# Designing a minibinder against a Chloroflexota DUF4157 protein

The target was a DUF4157 domain-containing protein from a Chloroflexota bacterium.

Target sequence: MPARIEEPKLRDALDVLRNAGLRGGELAALLDARATRVRISARVVGGFTLNFINTIFLQPLAHNADDFEFRRWVTLLAHEACHIEQRYWVDSVEQEIRAYQAQCRVADELGIDLGAFRDAFAKLNPDSAQDQQTGQTAMLSMFFGQPAAVVYASLPLSQPRGLRAILPGVREIIAVVRAGTQARK

Starting binder: MSKEEVKEKLLELFIEVIEAESEGKKEEKKEEFVEYLEKNLTDYDEQVKFIELLLKLVKKLKKYSKNKEYYKAVENFLYKILFYIYIIND

Folding the sequences together gives this model.
């Protein structure tokens, strides 16, 4: 089943991704196999993926975008497609490092240089807590002063554990909300 | 269905997301939560108020908890929903 895309420029981007190389082809095939919705929103800077509703939003591409800007935009699609590939409880720094590494691989396949992004992420070990911290620091530096930096600062380094430790608190939230609902009846 | 009944069901779905044993089951329950929210609590301001109420309570619990990491994860799930409903609201 093909990816669900209404925008012609996004179809062009998916076609370029599909033909980029091994990694680009894998990610494009994933989006097609999942019938992922891919949309543009002016409210998005870079990209935003909600994997549990199988949806990617990308920032708009300027209508005067050159070839480099278009190919860079294709690598943003690759980054977000990696999040569709991922099936974790919440986003983490580890997952962002892996998504940036996929983006760098596709950039190589497309023959473009992501510069500082490649330097920051390509050689990190996403399973290393130290490298997760290094990656987070790089994200905060690169996106300093932007909303993305606030998001990256809030991410756990890896998937959290200890559900039992929070369950009493979550049940307390439920009780408070239920008490408020019953009082209004 | 009344708004109170809708919010009670949303609360049940929220619990199911938290309690799900596997990542695959969590993904299914998160999808159910968002779909139910979109279909049944259709007013944007009501959606925001409900998610912000959950966030306010989670933030209080996180502040006094020794397991801040997991409460941070719950918070991040709710922030993703807030941003999603913002994106799709015209």
């Amino acid at each position: 089943m093909p990816a669900r895309i209404e925008e012609p420029k996004l179809r062009d981007a998916l076609d370029v991704l599909r033909n980029a190389g091994l990694r680009g082809g894998e990610l494009a095939a994933l989006l097609d196999a999942r019938a992922t919705r891919v949309r543009i929103s002016a409210r998005v800077v870079g990209g935003f993926t909600l994997n549990f509703i199988n949806t990617i939003f990308l920032q708009p591409l300027a209508h005067n975008a050159d070839d480099f800007e278009f190919r860079r935009w294709v690598t943003l699609l690759a980054h977000e497609a990696c999040h569709i590939e991922q099936r974790y409880w919440v986003d983490s720094v580890e997952q962002e490092i892996r998504a940036y590494q996929a983006q760098c691989r596709v950039a190589d396949e497309l023959g473009i240089d992501l510069g500082a992004f490649r330097d920051a992420f390509a050689k990190l070990n996403p399973d290393s807590a130290q490298d997760q911290q290094t990656g987070q620091t790089a994200m905060l530096s690169m996106f300093f002063g932007q909303p993305a930096a606030v998001v990256y600062a809030s991410l756990p380094l890896s998937q959290p554990r200890g559900l039992r430790a929070i369950l009493p608190g979550v049940r307390e939230i439920i009780a408070v909300v239920r008490a408020g609902t019953q009082a209004r009846k | 269905m009344s708004k109170e009944e809708v919010k009670e069901k949303l609360l049940e779905l929220f619990i199911e997301v938290i309690e799900a044993e596997s990542e695959g089951k969590k993904e299914e329950k998160k999808e159910e939560f968002v779909e139910y929210l979109e279909k049944n609590l259709t007013d944007y301001d009501e959606q925001v108020k409900f998610i912000e109420l959950l966030l306010k309570l989670v933030k209080k619990l996180k502040k006094y908890s020794k397991n801040k990491e997991y409460y941070k994860a719950v918070e991040n799930f709710l922030y993703k929903i807030l941003f999603y409903i913002y994106i799709i609201n015209d």

All structures and changes in binding described here were computed, and none was checked by experiment.

## The first and fourth helices

The first candidate carried Glu12→Gln + Ile18→Leu + Glu23→Asp. Binder Glu12 had no stable contact, Ile18 lay against target Val170, and Glu23 packed on target Trp89 and hydrogen-bonded to its backbone. Predicted binding was essentially unchanged, and the starting design was kept. Leu18 only grazed the target's Ala165, while the shorter Asp23 kept the packing without the hydrogen bond, suggesting that this bond was dispensable.

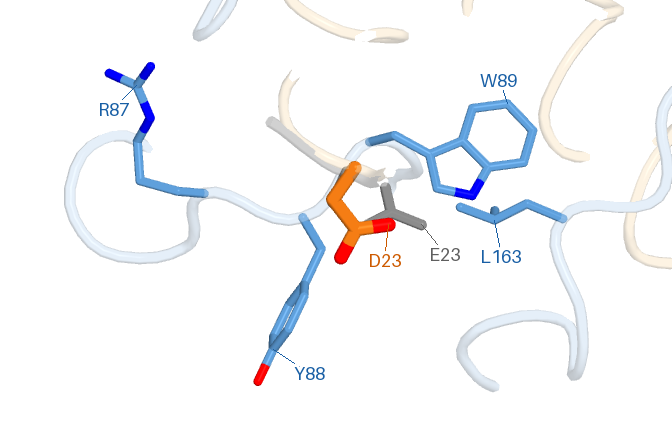
Glu23→Asp near target Arg87, Tyr88, Trp89 and Leu163, with the old side chain gray, the new one orange and target residues blue. In every panel, a dashed line is a polar contact in that particular model; the text follows the consensus of the predictions, so the two can differ.

Tyr86→Trp enlarged a fourth-helix residue that rested on target Arg43 and bonded to it through the binder's backbone. This too left predicted binding about the same and was not retained. Tryptophan preserved both interactions, probably because either aromatic ring can lie against an arginine.

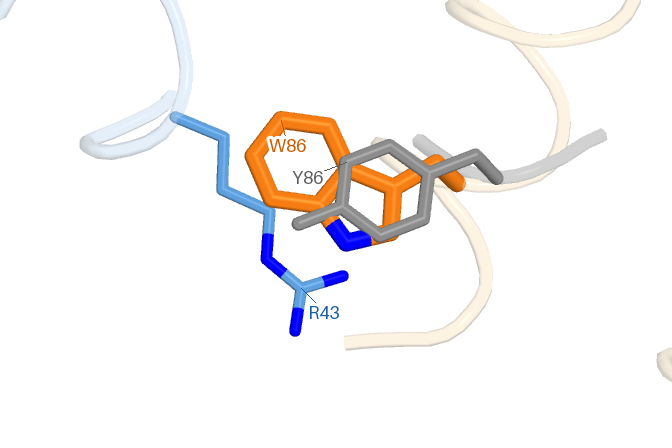
Tyr86→Trp beside target Arg43.

In Ile18→Pro + Glu27→His + Leu54→Tyr, the isoleucine had packed on target Val170, while the other two had only brushed the target, near Phe52 and Ile173 respectively. The candidate was expected to be a weaker binder. None of the new residues held a contact, and the binder shifted, parting Glu23 from target Trp89. Proline may have distorted the first helix, though it was not tested alone.

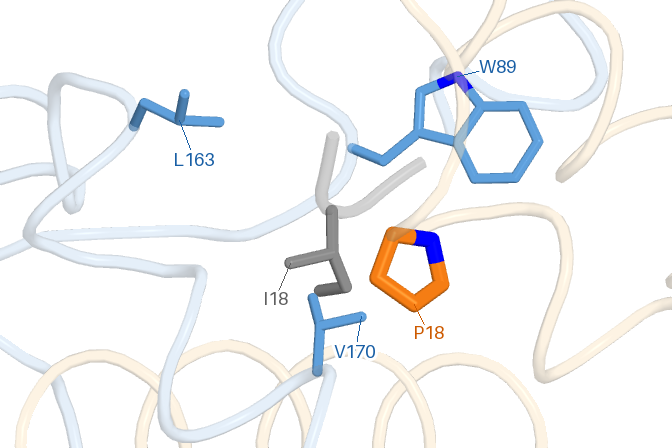
Ile18→Pro with target Trp89, Leu163 and Val170.

Leu11→Phe + Lys26→Met + Phe77→Tyr altered residues touching the target's Ile174 and Val177, Trp89, and Phe52, respectively. No clear change in binding was predicted, and the mutations were set aside. Each replacement kept a partner, although Phe11 lost Val177 and binder Glu8 lost its salt bridge to target Arg178. These sites apparently tolerated other side chains capable of similar packing.

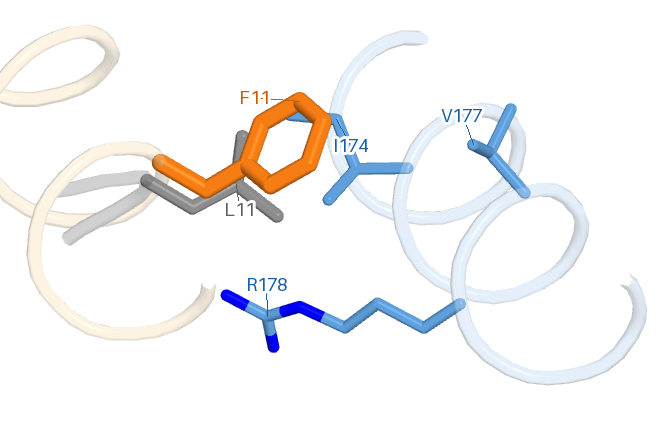
Leu11→Phe with target Ile174, Val177 and Arg178.

Next came Lys72→Gln + Ile87→Ala + Asn89→Leu, all in the fourth helix. Lys72 had contacted target Ser154, Ile87 had nestled among target Val44, Phe48 and Phe57, and the binder's Asn89 had bonded through its backbone to target Arg43. The combination was predicted to impair binding severely, and no reliable complex emerged. Alanine would leave Ile87's hydrophobic site underfilled, one plausible cause among the three changes.

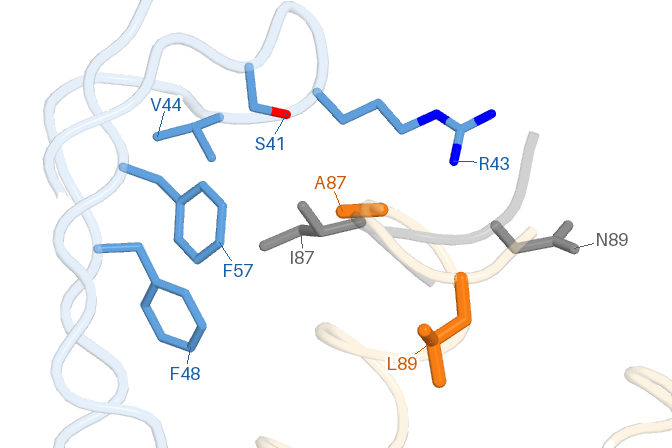
Ile87→Ala and Asn89→Leu with target Ser41, Arg43, Val44, Phe48 and Phe57.

## Around the target's 160s and 170s

Ser22→Val replaced a first-helix residue with no lasting target contact. Predicted binding improved, making this the best design so far. Val22 packed on target Leu163, and the binder repositioned, bringing Phe14 and Ile15 onto target Val177 while Glu8 left target Arg178. Exchanging a hydroxyl for a small hydrophobic group probably suited the nearby leucine, although the shift may also have contributed.

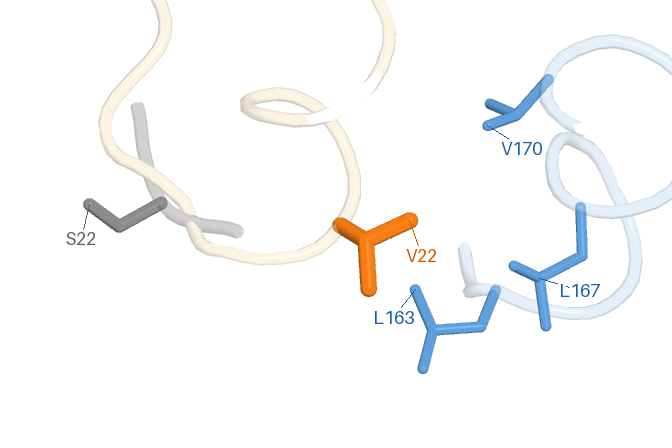
Ser22→Val near target Leu163, Leu167 and Val170, with the old binder laid onto the new pose.

On this background, Phe14→Val + Ile18→Tyr + Phe77→Ile changed residues that packed, respectively, on the target's Val177, its Val170, Ile173 and Ile174, and its Phe52. Predicted binding was reduced. In a shifted pose, Val14 met target Phe52, Tyr18 met Leu167, and Ile77 met Trp89 and Val90. The new shapes seemingly fitted the original hydrophobic surfaces less well.

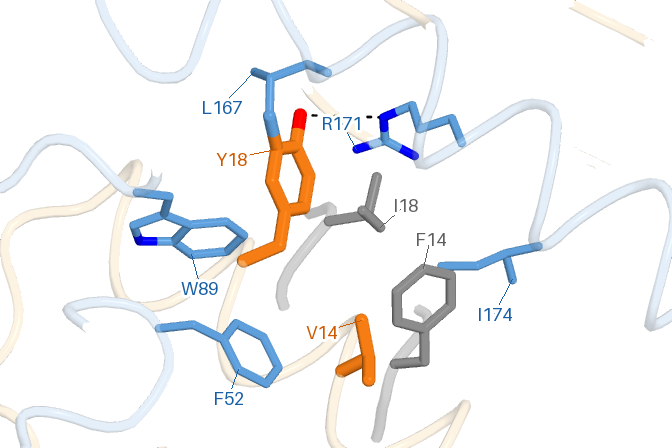
Ile18→Tyr and Phe14→Val near target Phe52, Trp89, Leu167 and Ile174, with the old binder laid onto the new pose.

The following candidate was Glu19→Lys + Lys26→Ile + Ile87→Phe. Glu19 had touched target Ile174 and paired with Arg178, Lys26 had leaned on target Trp89, and Ile87 still occupied its hydrophobic site. A much weaker binder was expected, and the model could not place it with confidence. Reversing the charge facing the arginine, or crowding position 87 with a ring, could each have been responsible.

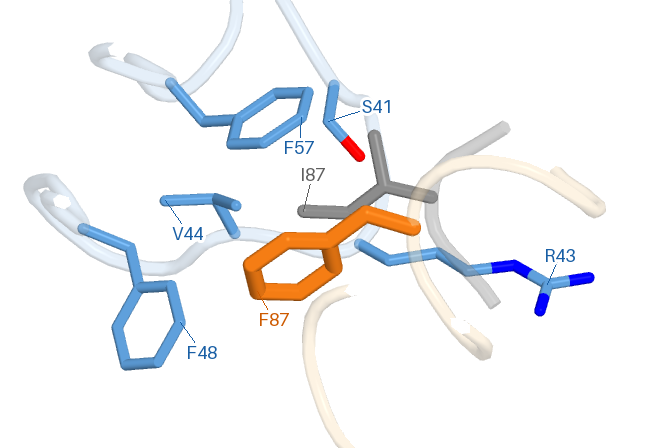
Ile87→Phe with target Ser41, Arg43, Val44, Phe48 and Phe57.

Glu4→Gly + Glu8→Asp + Val34→Tyr combined two first-helix positions now clear of the target with a second-helix valine lying on target Phe52 and Ile53. Predicted binding fell sharply. Yet Asp8 formed a salt bridge with target Arg178, and Tyr34 added target Leu50 to its partners. Binder Phe14 and Ile15 lost target Val177, but the contacts hardly explain so large a decline.

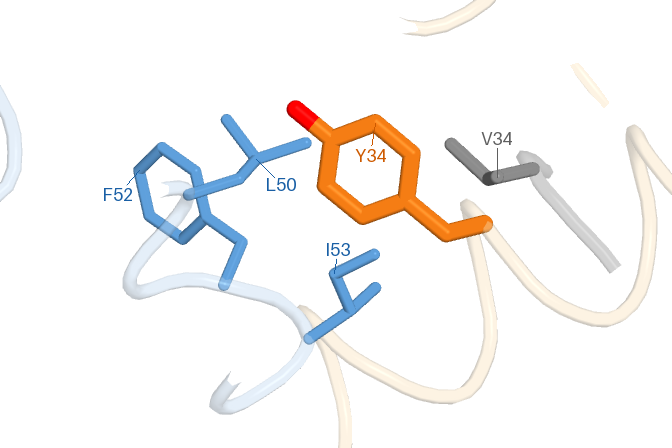
Val34→Tyr with target Leu50, Phe52 and Ile53.

## The fourth helix and neighboring positions

Glu21→Ile + Tyr71→Met + Phe83→Tyr followed. Glu21 had packed on target Trp89, Tyr71 had contacted target Gly169, Glu172 and Ile173, and Phe83 had rested on target Val44 and Phe48. The candidate was expected to be a stronger binder and became the best design so far. As the pose shifted, Ile21 added a backbone hydrogen bond to target Trp89 and Met71 came free. Tyr83 hydrogen-bonded to the backbone of target Arg43 and packed on Phe48, Pro147, Ala148 and Val151. A ring with a polar tip seems well suited there, though its contribution was not isolated.

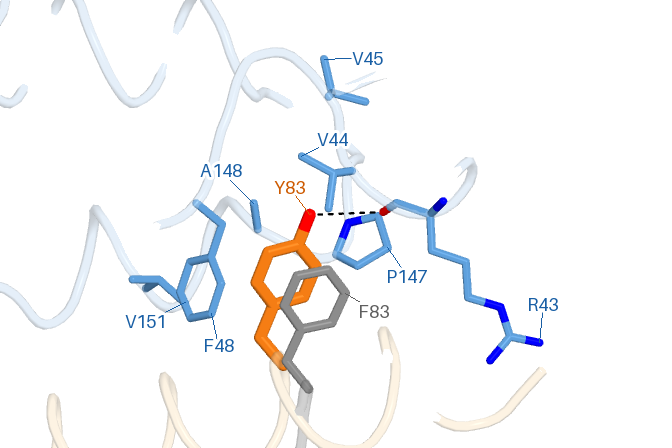
Phe83→Tyr among target Arg43, Val44, Phe48, Pro147, Ala148 and Val151.

Lys30→Gln + Tyr70→Phe + Tyr86→Lys was built on that design. Lys30 had contacted target Phe52 and the Trp89 backbone, Tyr70 had lain along the target's Pro160 loop, bonding to the Gly162 backbone, and Tyr86 had covered target Arg43 and Pro147. Predicted binding was greatly reduced, with no dependable pose. Lys86 would put a positive charge beside the arginine, although the other mutations removed interactions too.

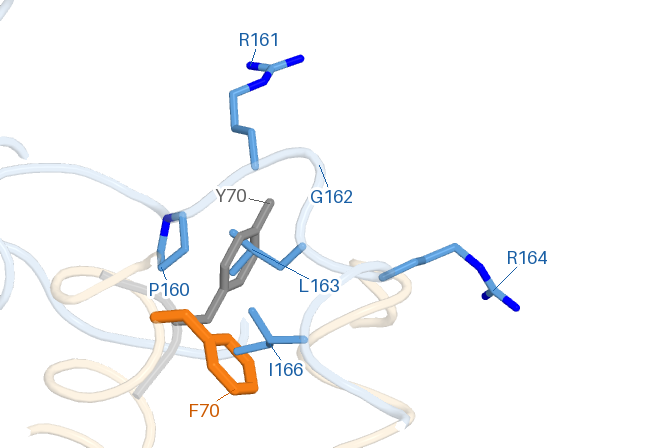
Tyr70→Phe beside the target stretch from Pro160 to Ile166.

Glu31→Asp + Tyr83→Leu + Tyr86→Ala shortened a residue touching target Ile53 and replaced both tyrosines near target Arg43. These mutations were predicted to impair binding markedly. The pose moved, and Asp31 met target Phe52. Leu83 retained only target Phe48, while Ala86 kept Arg43 but lost Pro147. The smaller side chains probably could not span the space between the target's Arg43 region and its Pro147 helix.

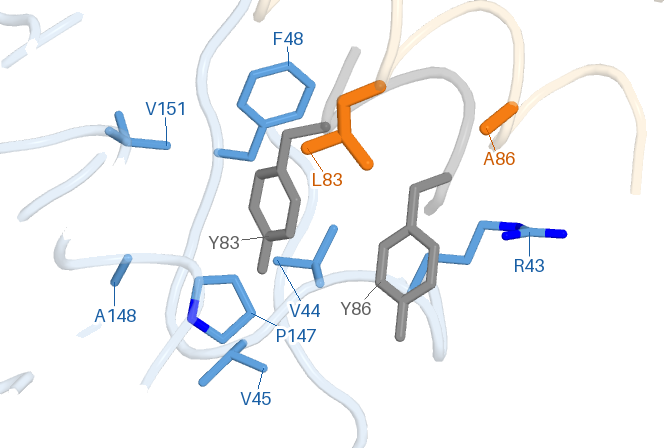
Tyr83→Leu and Tyr86→Ala with target Arg43, Phe48, Pro147, Ala148 and Val151.

Asn76→Trp exchanged a fourth-helix residue that hydrogen-bonded to target Ser154 and the Val151 backbone and packed on Leu155. This single mutation was expected to give a far weaker binder. Trp76 bonded to target Asp91 and touched Val151 and Leu155, but the original hydrogen bonds vanished, and binder Lys72 and Tyr79 lost packing nearby. The bulky ring probably disrupted a close fit that the small amide allowed.

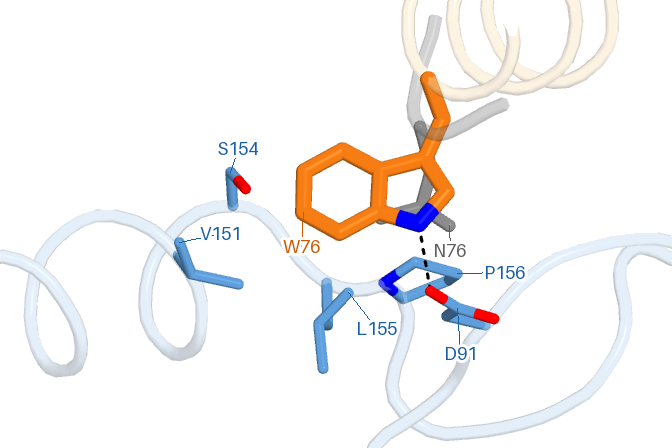
Asn76→Trp with target Asp91, Val151, Ser154, Leu155 and Pro156.

## The interface rim and the target's loops

In Glu4→Asp + Glu12→Pro + Lys66→Arg, the outer two positions had scarcely reached the target, while Glu12 had formed a salt bridge with target Arg178. Predicted binding was little changed, so the best design so far stood. None of the replacements made a stable contact. The salt bridge apparently mattered little, and even proline was tolerated at this point in the first helix.

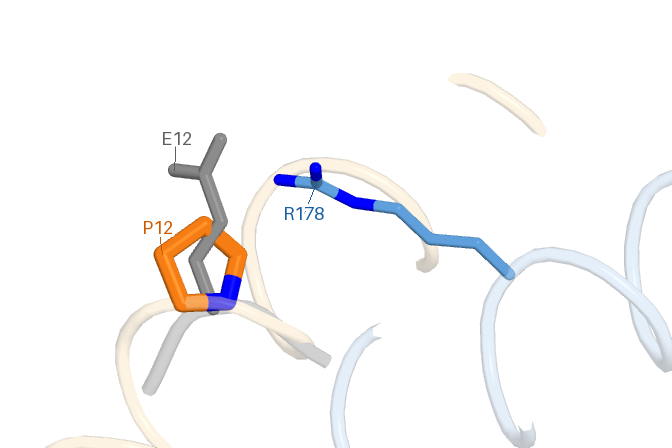
Glu12→Pro near target Arg178.

Tyr70→Phe was then tried alone, removing the hydroxyl from the ring that contacted the target's Pro160 loop and Gly162 backbone. Binding was predicted to stay about level, and tyrosine was kept. Phe70 packed on target Ile166 and Val170, perhaps offsetting the lost hydrogen bond. The earlier decline involving this mutation therefore probably depended on Lys30→Gln, Tyr86→Lys or both.

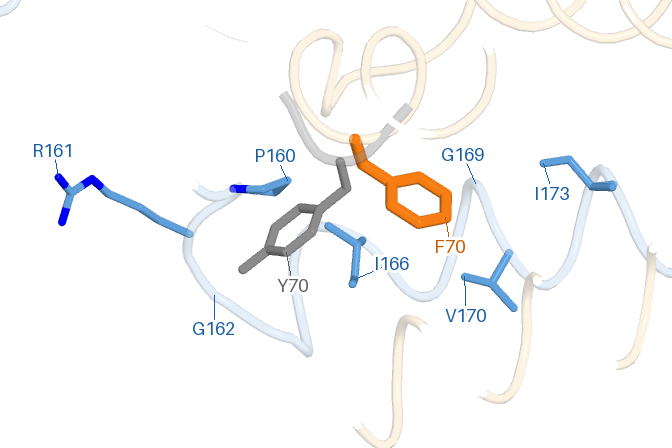
Tyr70→Phe with target Pro160, Arg161, Gly162, Ile166 and Val170.

Glu4→Ala + Glu27→Ala + Lys72→Trp replaced a barely engaged glutamate, another lying on target Trp89, and a lysine running along target Ser154, Leu155 and Pro156, bonded to the Leu155 backbone. Predicted binding dropped steeply. Neither alanine held a contact, Trp72 kept only target Pro156, and binder Asn76 lost its hydrogen bonds. As at position 76, added bulk may have disturbed the polar contacts around target Ser154.

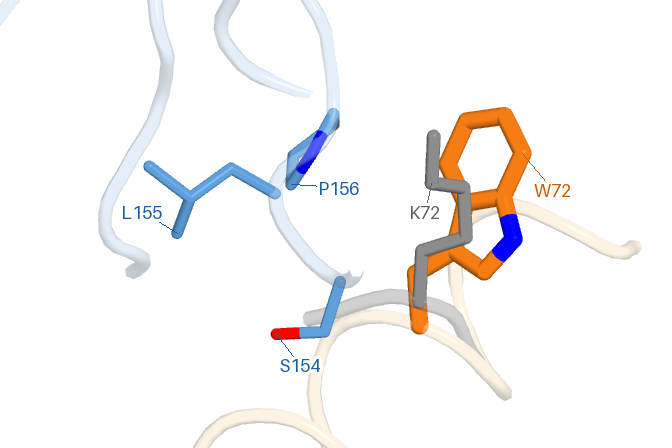
Lys72→Trp with target Ser154, Leu155 and Pro156.

Glu27→Gln + Glu31→Lys + Tyr86→Trp changed residues touching the target's Trp89, Ile53, and Arg43 and Pro147, respectively. The combination was predicted to improve binding and was adopted. Gln27 grazed target Phe52, Lys31 packed on it, and Trp86 kept the tyrosine's partners, while binder Asp90 settled against target Arg43. Tyr86→Trp had been neutral on the starting design, so the gain may have come from the other mutations or the altered background.

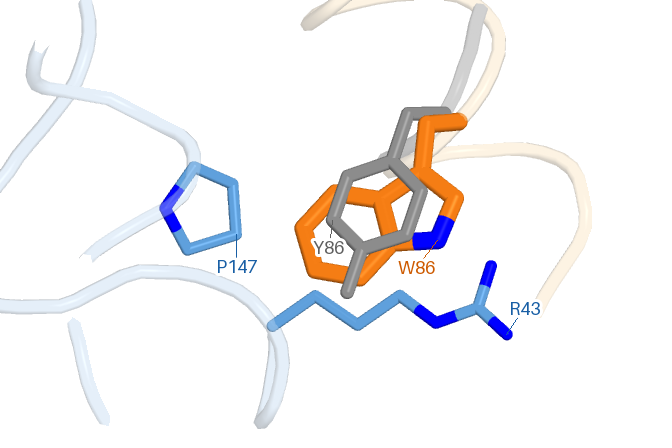
Tyr86→Trp with target Arg43 and Pro147.

## What the predictions favor

That candidate was the best overall, with a confidently modelled interface and far stronger predicted binding than the start. It carried Glu21→Ile + Ser22→Val + Glu27→Gln + Glu31→Lys + Tyr71→Met + Phe83→Tyr + Tyr86→Trp.

Final binder: MSKEEVKEKLLELFIEVIEAIVEGKKQEKKKEFVEYLEKNLTDYDEQVKFIELLLKLVKKLKKYSKNKEYMKAVENFLYKILYYIWIIND

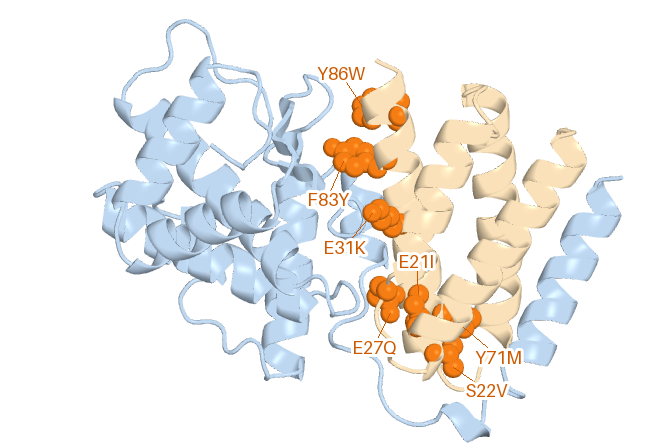
The whole final complex, target pale blue and binder pale orange, with side chains that differ from the start as orange spheres.

The binder's fourth helix carried most of the interface. The predictions favored tyrosine at 83, reaching both the target's Arg43 backbone and its Pro147 helix, an aromatic residue at 86 against Arg43, and isoleucine at 87 among target Val44, Phe48 and Phe57. Binder Tyr84 shared that hydrophobic surface and Lys80 paired with target Asp91, but neither was varied. Near target Ser154, the preference was for slender hydrogen-bonding side chains, Lys72 and Asn76, while position 70 accepted tyrosine or phenylalanine.

Elsewhere, the predictions favored valine over serine at binder position 22, and retained Val34 and Phe77 against target Phe52. Salt bridges to target Arg178 appeared dispensable. The clearest change to avoid was tryptophan at 76. Replacing Lys72 or Ile87, shrinking Tyr83, putting lysine or alanine at 86, and placing proline or tyrosine at 18 also accompanied weaker predicted binding, though only alongside other mutations.